# Inorganic Pyrophosphatase and a Helical Minibinder: Working Through the Changes

The target is inorganic pyrophosphatase, the enzyme that splits pyrophosphate into two phosphates. The binder is a minibinder of 74 residues. Structures and binding outcomes here are all computed; nothing has been measured.

Target sequence: MHYWHDLPTGKNPPEVVDAVIEIPTNERNKYELDKDHGVFRLDRVLHSAVHYPGDYGFLPRTLGDDGDPLDVLVITTIPVFTGCLVECRPIGLFHLIDRGRSDEKVLAVPTGDPFAEDIHGLGDVPQHTLKEIEHFFQVYKDLEGVTTRTRGFEGAEEARAAILQAMELYRKTYGPKKPRKPAKPSKPAAKPAKAAKKR

Starting binder sequence: QLSEEEAFARRFYERFTRRFPGLDLSDPEDYAFFLHRAMAFYFYYLYRSSGRSPDDDPESDARLRAALAALARR

Here is the predicted structure of the unmutated complex.
């Protein structure tokens, strides 16, 4: 089983997606999926005394222009663990420029977290939370000699657009060759049934 | 009067430049950001509105790029 290739992007992308968590909230160890072996490896310990401001990972079966899956930061109260699959709702898109290259990061909240029930966009998140996220990505590589810049945030529609585009690039690159069209979009979401306990 | 691509490009330009008022679209890095976001959001727009993709009409991509370039020169 390969976390990137063998898991769906979610049950209702781009509205509700699944995030594979690499780096839990408050962690300083930079864990990453080894794309060749399908396991998690320690890439490095961050050189700066800063910690990830959310559960950080990627969306399965997505591909960005940099050859990596689309990144996601899930705003959680209690951290999960490396390799955990978290169903989440996108609420924004963060723009980082890393080594002169654009690096988009979806902001999301867990659908199974009652503290996130009323969070559907950036306006529903405390402003200081967004400031801390932006500041973390501005400084986290400073002692590694890498300068990053940010262009700030866009809203939930822009995040959904980024997810859909990344899913399409993945399909074109890794998917079976289809003779005609991309898969048709699903119908607009019906409400999910409540009450099934998730692990 | 306007093509679908021109109409989209005008709405996107106004929204995007309001969101990012410090952009200088004569700067190649800022233009690349503007263009990348426009192309992504046009794909989403086609998907949501009609179930289409830019691949269904390869010349749509070129028309959108031309409309965006014209707006950036304003």
């Amino acid at each position: 089983m390969h976390y990137w290739h063998d898991l769906p992007t979610g049950k209702n992308p781009p509205e509700v997606v699944d995030a594979v968590i690499e780096i839990p909230t408050n962690e300083r160890n930079k864990y990453e999926l080894d794309k060749d072996h399908g396991v998690f490896r320690l890439d490095r310990v961050l050189h700066s005394a800063v910690h990830y401001p959310g559960d950080y990972g990627f969306l399965p079966r997505t591909l960005g222009d940099d050859g990596d899956p689309l990144d996601v930061l899930v705003i959680t109260t209690i951290p999960v663990f490396t390799g955990c699959l978290v169903e989440c709702r996108p609420i924004g898109l963060f723009h980082l420029i890393d080594r002169g290259r654009s690096d988009e990061k979806v902001l999301a909240v867990p659908t199974g977290d009652p503290f996130a029930e009323d969070i559907h966009g950036l306006g529903d998140v405390p402003q200081h939370t967004l400031k801390e996220i932006e500041h973390f990505f501005q400084v986290y590589k400073d002692l590694e000699g890498v300068t990053t810049r940010t262009r700030g945030f866009e809203g939930a529609e822009e995040a959904r657009a980024a997810i859909l585009q990344a899913m399409e690039l993945y399909r074109k690159t890794y998917g079976p060759k289809k003779p005609r069209k991309p898969a048709k979009p699903s119908k607009p979401a019906a409400k999910p049934a409540k009450a099934a306990k998730k692990r | 009067q306007l093509s679908e691509e021109e109409a989209f490009a005008r709405r996107f330009y106004e929204r995007f430049t309001r969101r990012f008022p410090g952009l200088d679209l004569s700067d190649p890095e800022d233009y690349a950001f503007f263009l990348h976001r426009a192309m992504a959001f046009y794909f989403y727009y086609l998907y949501r509105s009609s179930g289409r993709s830019p691949d269904d009409d390869p010349e749509s991509d070129a028309r959108l790029r031309a409309a965006l370039a014209a707006l950036a020169r304003r």

The target site combines helix, strand and loop. Its helical part offers acids (Glu157, Glu158, Glu168) beside small or nonpolar residues (Ala161, Ala162, Leu164). Its strands add the basic Arg149 and Arg151, along with His95, Glu104 and Glu154. The binder meets this surface mostly with its second helix, helped by the first helix and the loops.

Each candidate is compared with the parent sequence, meaning the best design so far. A change is carried forward only if the candidate replaces the parent.

## Candidate 1: Phe33Met/Arg37Ile

Q: Rank Phe33Met/Arg37Ile, two changes in the binder's helix 2, against the parent sequence: which binds the target more strongly?

A: The parent sequence, by a large predicted margin, so it stays. Its Phe33 packs against His95 and Arg151 of the target, while its Arg37 forms salt bridges with Glu104 and Glu154 and hydrogen-bonds to the backbone of Glu158. Neither new side chain is placed reliably by the model. Isoleucine has no charge to offer those acids, which probably contributes, but the pair cannot be separated.

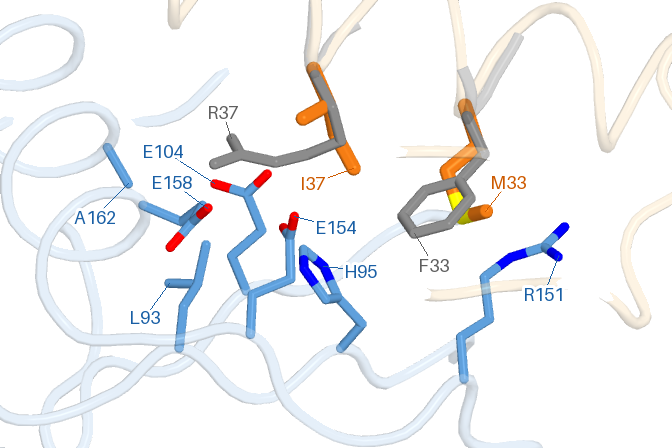
Close-up of Phe33Met/Arg37Ile laid onto the parent's pose, with the old side chains gray, the new ones orange and target residues, including His95, Glu104, Arg151 and Glu154, blue. These views use one predicted model apiece and draw its polar contacts as dashes; the text counts only contacts that most of the models share.

## Candidate 2: Phe20Tyr

Q: Is the binder improved by Phe20Tyr, in the loop after helix 1?

A: It appears not; predicted binding worsens greatly, and the parent sequence stays. Phe20 packs on the target's Arg151 and Glu154, whereas Tyr20 keeps only Glu154. The added hydroxyl makes the ring more polar, and this spot may not accommodate it well, though one lost contact hardly accounts for so large a drop.

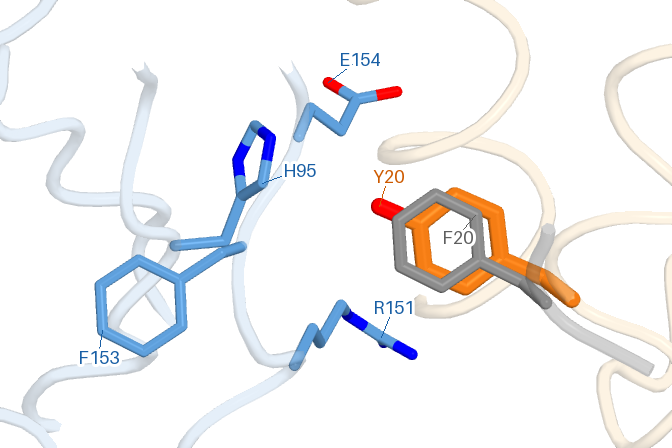
Close-up of Phe20Tyr with target residues His95, Arg151, Phe153 and Glu154.

## Candidate 3: Asp57Pro

Q: What is the net effect on binding when the parent sequence is altered to give Asp57Pro, in the loop before helix 3?

A: No net effect is predicted, and the parent sequence stays. Asp57 has no steady contact with the target, while Pro57 rests against Lys172. Elsewhere, the binder's Asp55 loses its salt bridge with that same lysine, and Phe41 loses its contact with Ala161. The gain and the losses may roughly cancel.

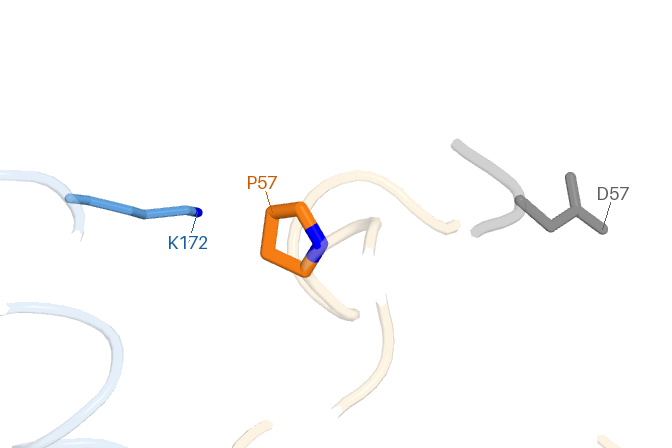
Close-up of Asp57Pro, with the old binder laid onto the new pose, and target residue Lys172.

## Candidate 4: Pro58Thr

Q: Where does Pro58Thr, at the start of the binder's helix 3, stand relative to the parent sequence in terms of binding the target?

A: Level with it, by prediction, so the parent sequence is kept. Neither proline nor threonine makes a steady contact with the target. A change this far from the interface would be expected to matter little unless it disturbed the binder's own fold.

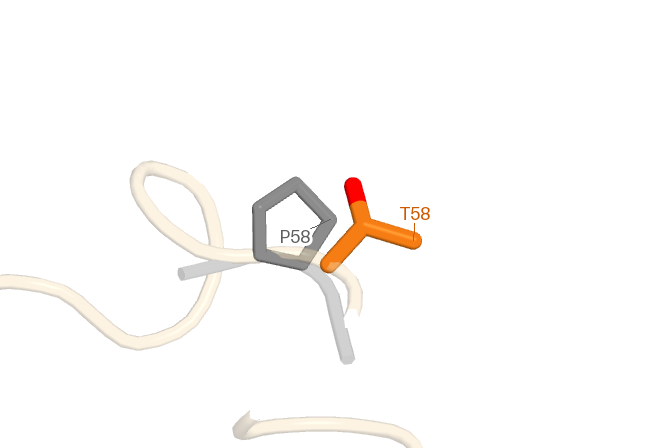
Close-up of Pro58Thr, with no target residue close enough to be drawn.

## Candidate 5: Phe12Tyr

Q: Where does Phe12Tyr, in the binder's helix 1, land relative to the parent sequence?

A: Above it, according to the prediction, so Tyr12 is carried forward into a new parent sequence. Phe12 has no steady contact with the target, and Tyr12 gains only a marginal one with Glu154. Meanwhile Phe41 gives up its contact with Ala161. A polar hydroxyl may suit the neighborhood of an acid better than a bare ring does, but the contacts explain little of this gain.

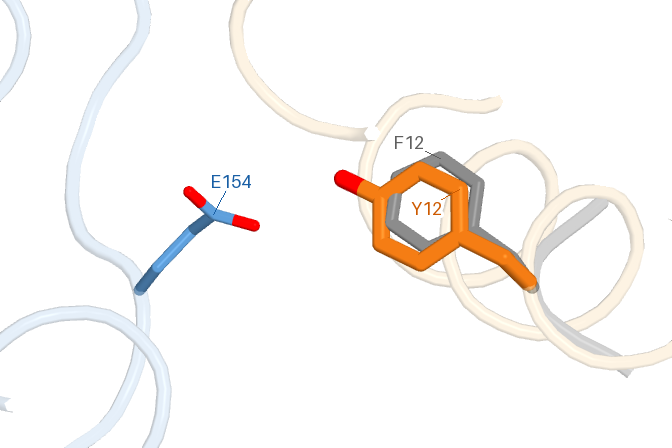
Close-up of Phe12Tyr with target residue Glu154.

## Candidate 6: Arg19Met

Q: Rank Arg19Met, in helix 1, against the parent sequence: which is the stronger binder?

A: The parent sequence is predicted to bind more strongly, and it stays. The Arg19 side chain hydrogen-bonds to the backbone of the target's Phe153. Met19 lies against Glu154 and Glu158 instead. Methionine cannot replace that hydrogen bond, and it sets a nonpolar chain beside two acids, a likely reason for the loss.

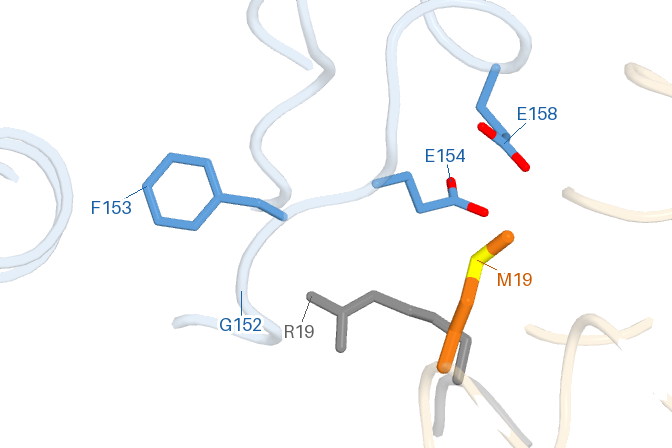
Close-up of Arg19Met with target residues Gly152, Phe153, Glu154 and Glu158.

## Candidate 7: Phe41Glu

Q: Is the binder improved by Phe41Glu, in the middle of helix 2?

A: It appears not; the prediction shows no real change, and the parent sequence stays. Phe41 packs on the target's Glu157 and Glu158. Glu41 still touches Glu158, but now brings a negative charge close to both acids, and the binder's Arg37 loses its hydrogen bond to the backbone of Glu158. Like charges would suggest a penalty, so the contacts do not explain the level result.

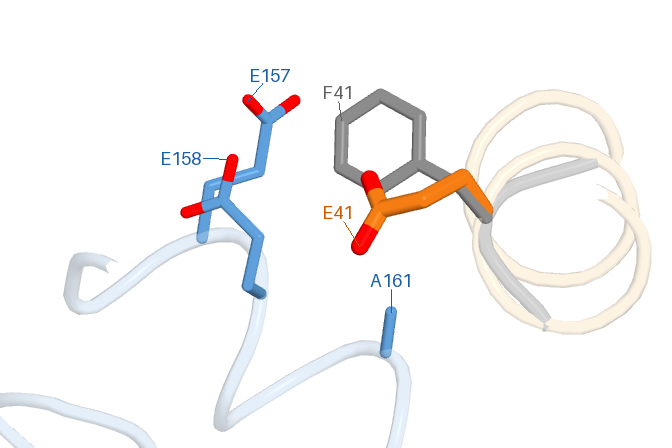
Close-up of Phe41Glu, with the old binder laid onto the new pose, and target residues Glu157, Glu158 and Ala161.

## Candidate 8: Arg19Ala/Phe20Met

Q: What is the net effect on binding when the parent sequence takes on Arg19Ala/Phe20Met, at the end of helix 1 and in the loop beyond?

A: A large net loss is predicted, so the parent sequence stays. Ala19 only grazes Phe153, without the hydrogen bond arginine makes. Met20 actually touches more of the target than Phe20 does, reaching His95, Gly152 and Phe153 as well as Arg151 and Glu154. The binder also shifts, and its His36 loses a hydrogen bond to Glu104. Alanine's short, uncharged side chain is one plausible cause, but the two changes cannot be told apart.

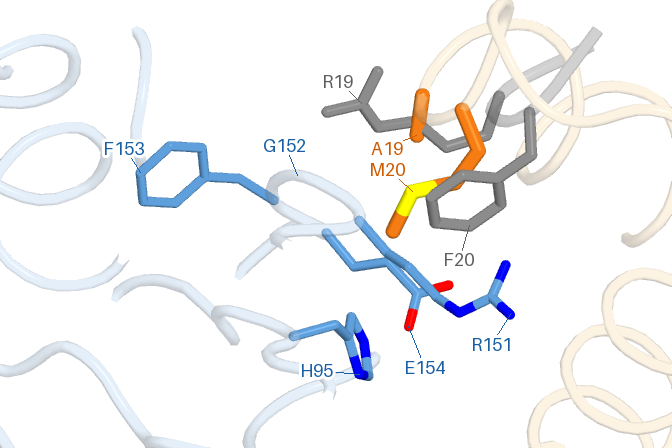
Close-up of Arg19Ala/Phe20Met with target residues His95, Arg151, Gly152, Phe153 and Glu154.

## Candidate 9: Phe33Asp

Q: Where does Phe33Asp, in helix 2, stand relative to the parent sequence in terms of binding the target?

A: Far behind it, by prediction; the parent sequence stays. Asp33 trades the packing of Phe33 on His95 and Arg151 for a salt bridge with Arg151. The pose shifts, and Arg37 loses both its salt bridge with Glu104 and its hydrogen bond to the backbone of Glu158. Arg151 already pairs with the binder's Glu29 and Asp30, so another acid probably adds less than the aromatic ring provided.

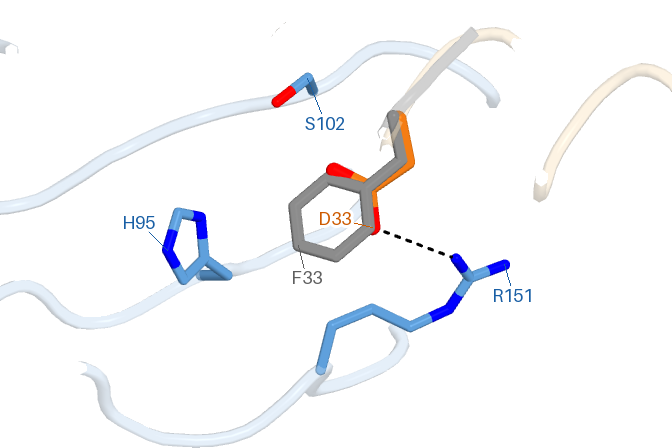
Close-up of Phe33Asp with target residues His95, Ser102 and Arg151.

## Candidate 10: Tyr12Asn/Arg37Gln

Q: Where does Tyr12Asn/Arg37Gln, one change in helix 1 and one in helix 2, land relative to the parent sequence?

A: Well below it in the prediction, so Tyr12 and Arg37 both remain. The model places neither new side chain reliably. Glutamine is polar but uncharged, so it cannot form the salt bridges Arg37 makes with Glu104 and Glu154. That is a likely contributor, though the share due to Asn12 is unknown.

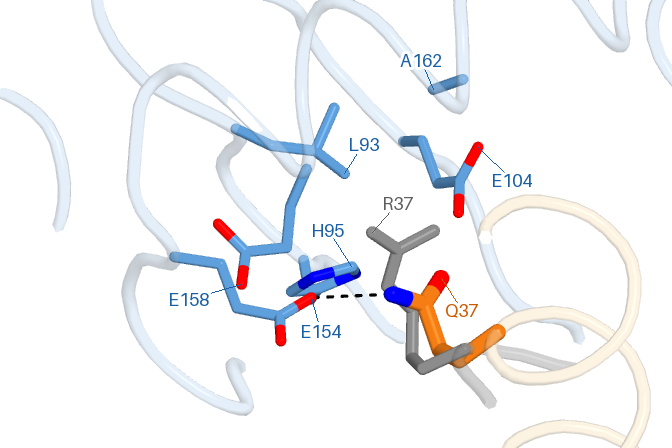
Close-up of Arg37Gln with target residues Leu93, His95, Glu104, Glu154, Glu158 and Ala162.

## Candidate 11: Phe41Met/Ser53Leu

Q: Rank Phe41Met/Ser53Leu, in helix 2 and the following loop, against the parent sequence: which binds more strongly?

A: The candidate is predicted to be stronger, and both changes are carried forward. Met41 keeps the contacts Phe41 has with Glu157 and Glu158. Leu53 lightly touches Leu164 and Glu168, where Ser53 has no steady contact. Nearby, the binder's Asp56 gains a salt bridge with Lys172, though it also sits close to Glu168. Extra nonpolar surface near Leu164 may help, but credit cannot be divided between the two changes.

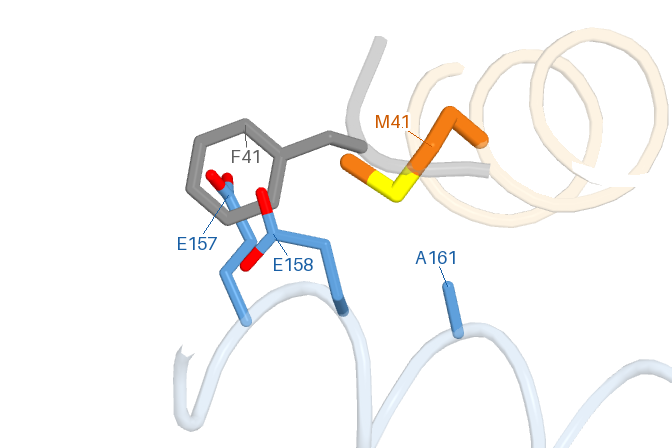
Close-up of Phe41Met with target residues Glu157, Glu158 and Ala161.

## Candidate 12: Phe43Leu

Q: Is the binder improved by Phe43Leu, in helix 2?

A: It appears so, by prediction, and Leu43 joins the parent sequence. Phe43 packs on the target's Leu164 and Glu168; Leu43 keeps Leu164 and meets Gln165 instead of the acid. The backbone of the binder's His36 also gains a hydrogen bond to Gln165. The smaller leucine may simply fit better here.

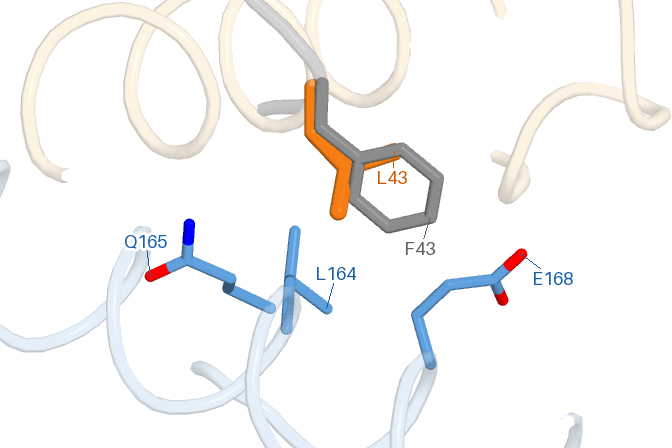
Close-up of Phe43Leu with target residues Leu164, Gln165 and Glu168.

## Candidate 13: Arg15His

Q: What is the net effect on binding of altering the parent sequence by Arg15His, in helix 1?

A: No net effect is predicted, and the parent sequence stays. Arg15 forms salt bridges with Glu157 and Glu158, while His15 only grazes Glu154 and Glu158 in a shifted pose. Perhaps those salt bridges, if exposed to water, contribute little.

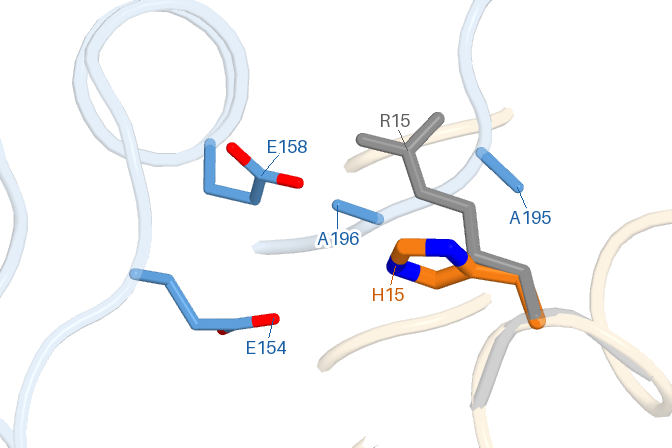
Close-up of Arg15His, with the old binder laid onto the new pose, and target residues Glu154, Glu158, Ala195 and Ala196.

## Candidate 14: Ala66Asp

Q: Where does Ala66Asp, in helix 3, stand relative to the parent sequence in terms of binding the target?

A: Level with it, as predicted, so Ala66 stays. Neither side chain has a steady contact with the target, which fits the absence of any clear effect.

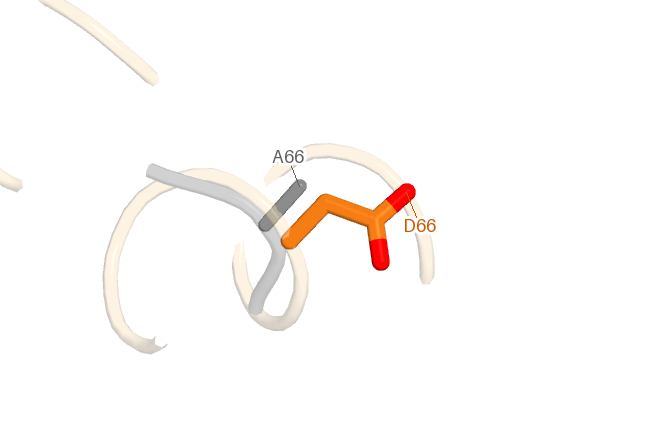
Close-up of Ala66Asp, with no target residue close enough to be drawn.

## Candidate 15: Tyr47Leu/Asp55Gln

Q: Where does Tyr47Leu/Asp55Gln, in helix 2 and the loop after it, land relative to the parent sequence?

A: Below it, by prediction; the parent sequence stays. Tyr47 packs on Pro14 and Leu164 and hydrogen-bonds to Glu15, whereas Leu47 keeps only Leu164. The binder's Leu53 also loses its contact with Leu164. Position 55 has no steady contact before or after. Leucine's inability to hydrogen-bond through its side chain probably matters, although the changes were not tested apart.

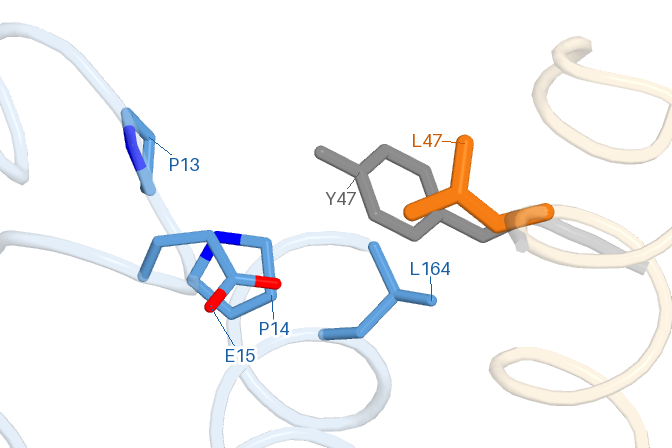
Close-up of Tyr47Leu with target residues Pro13, Pro14, Glu15 and Leu164.

## Candidate 16: Arg37Lys

Q: Rank Arg37Lys, in helix 2, against the parent sequence: which binds more strongly?

A: Neither; they are predicted to be equivalent, and Arg37 stays. Lys37 keeps the salt bridge with Glu154 and packs on His95, but loses the salt bridge with Glu104 and the hydrogen bond to the backbone of Glu158. The binder's Arg19 gains a hydrogen bond to the backbone of Arg151. Keeping a positive charge among these acids may be what preserves binding.

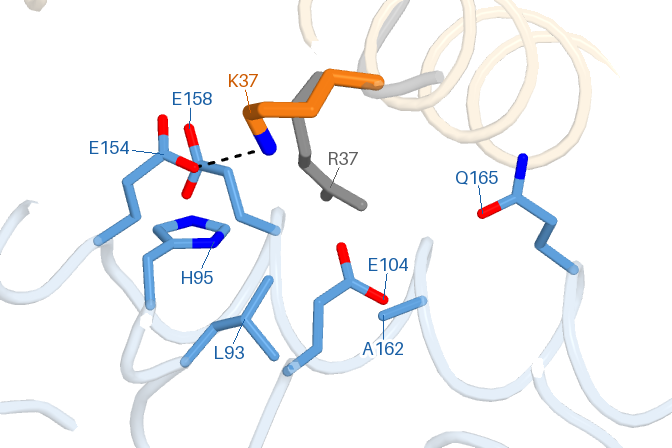
Close-up of Arg37Lys with target residues including His95, Glu104, Glu154 and Glu158.

## Candidate 17: Ala40Tyr

Q: Is the binder improved by Ala40Tyr, in helix 2?

A: It appears not; predicted binding worsens greatly, and Ala40 stays. Ala40 sits against Ala161 and Gln165, while Tyr40 meets Ala162 and Gln165. His36 loses its hydrogen bonds to Gln165, and Arg37 loses the one to the backbone of Glu158. The bulky ring probably does not fit where alanine does.

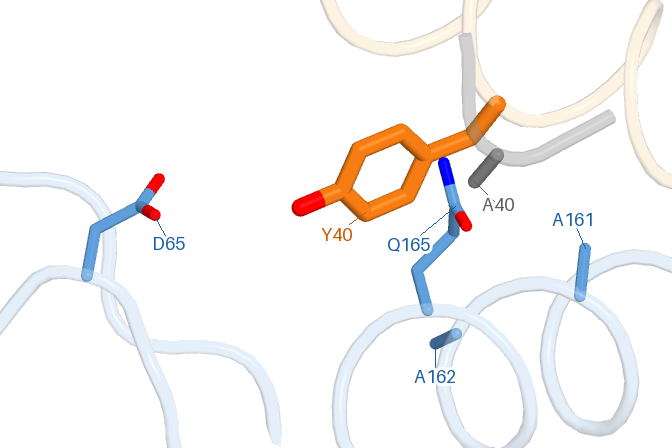
Close-up of Ala40Tyr with target residues Asp65, Ala161, Ala162 and Gln165.

## Candidate 18: Arg15Glu

Q: What is the net effect on binding when the parent sequence is altered to give Arg15Glu, in helix 1?

A: No net effect is predicted, and Arg15 stays. Glu15 of the binder has no steady contact with the target, so the salt bridges with Glu157 and Glu158 disappear. As with histidine here, losing them carries no visible cost, which suggests they add little.

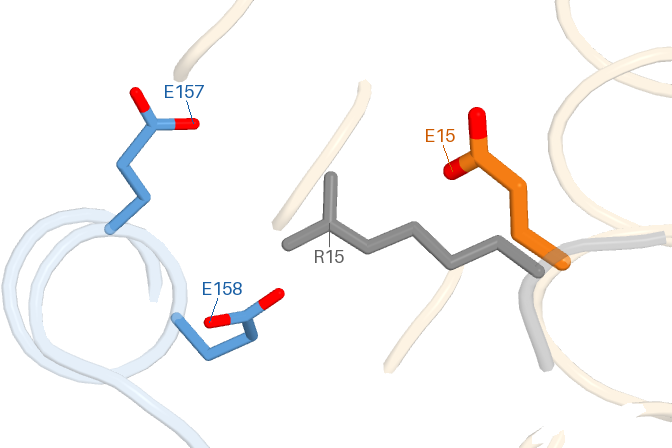
Close-up of Arg15Glu with target residues Glu157 and Glu158.

## The best design

The overall best is the parent sequence left after Candidate 12, carrying Phe12Tyr, Phe41Met, Ser53Leu and Phe43Leu. It is predicted to bind far more strongly than the starting design.

Final binder sequence: QLSEEEAFARRYYERFTRRFPGLDLSDPEDYAFFLHRAMAMYLYYLYRSSGRLPDDDPESDARLRAALAALARR

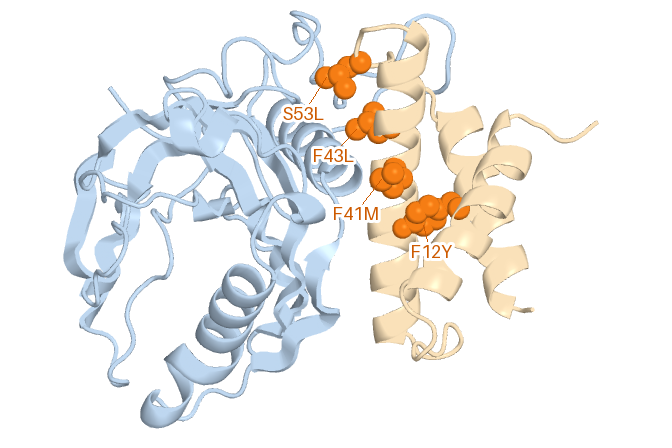
The whole final complex, target pale blue and binder pale orange, with the side chains that differ from the start as orange spheres.

## What this target wants from a binder

The predictions favor a second helix that combines charge, aromatic packing and small size, each in its place. Position 37 wants a positive charge facing Glu104 and Glu154: lysine holds level, while uncharged replacements appear only in paired changes that lose badly. Position 33 favors phenylalanine against His95 and Arg151; aspartate fails there on its own, and methionine fails in a pair. Position 40 should stay small, and leucine suits position 43, beside Leu164 and Gln165. Tyr47 looks worth keeping for its reach to Pro14 and Glu15, though its only test included a second change.

Before that helix, Arg19 is favored for its hydrogen bond to the backbone of Phe153, and Phe20 should not become tyrosine. Tyrosine is preferred to phenylalanine at position 12, for reasons the contacts leave unclear. Met41 and Leu53 are favored together, with their separate contributions unknown.

Positions 15, 57, 58 and 66 tolerate the changes tried, so a visible salt bridge, as at Arg15, does not guarantee a predicted benefit. The main things to avoid are removing the charge at 37, replacing the ring at 33 with an acid, and forcing bulk into position 40.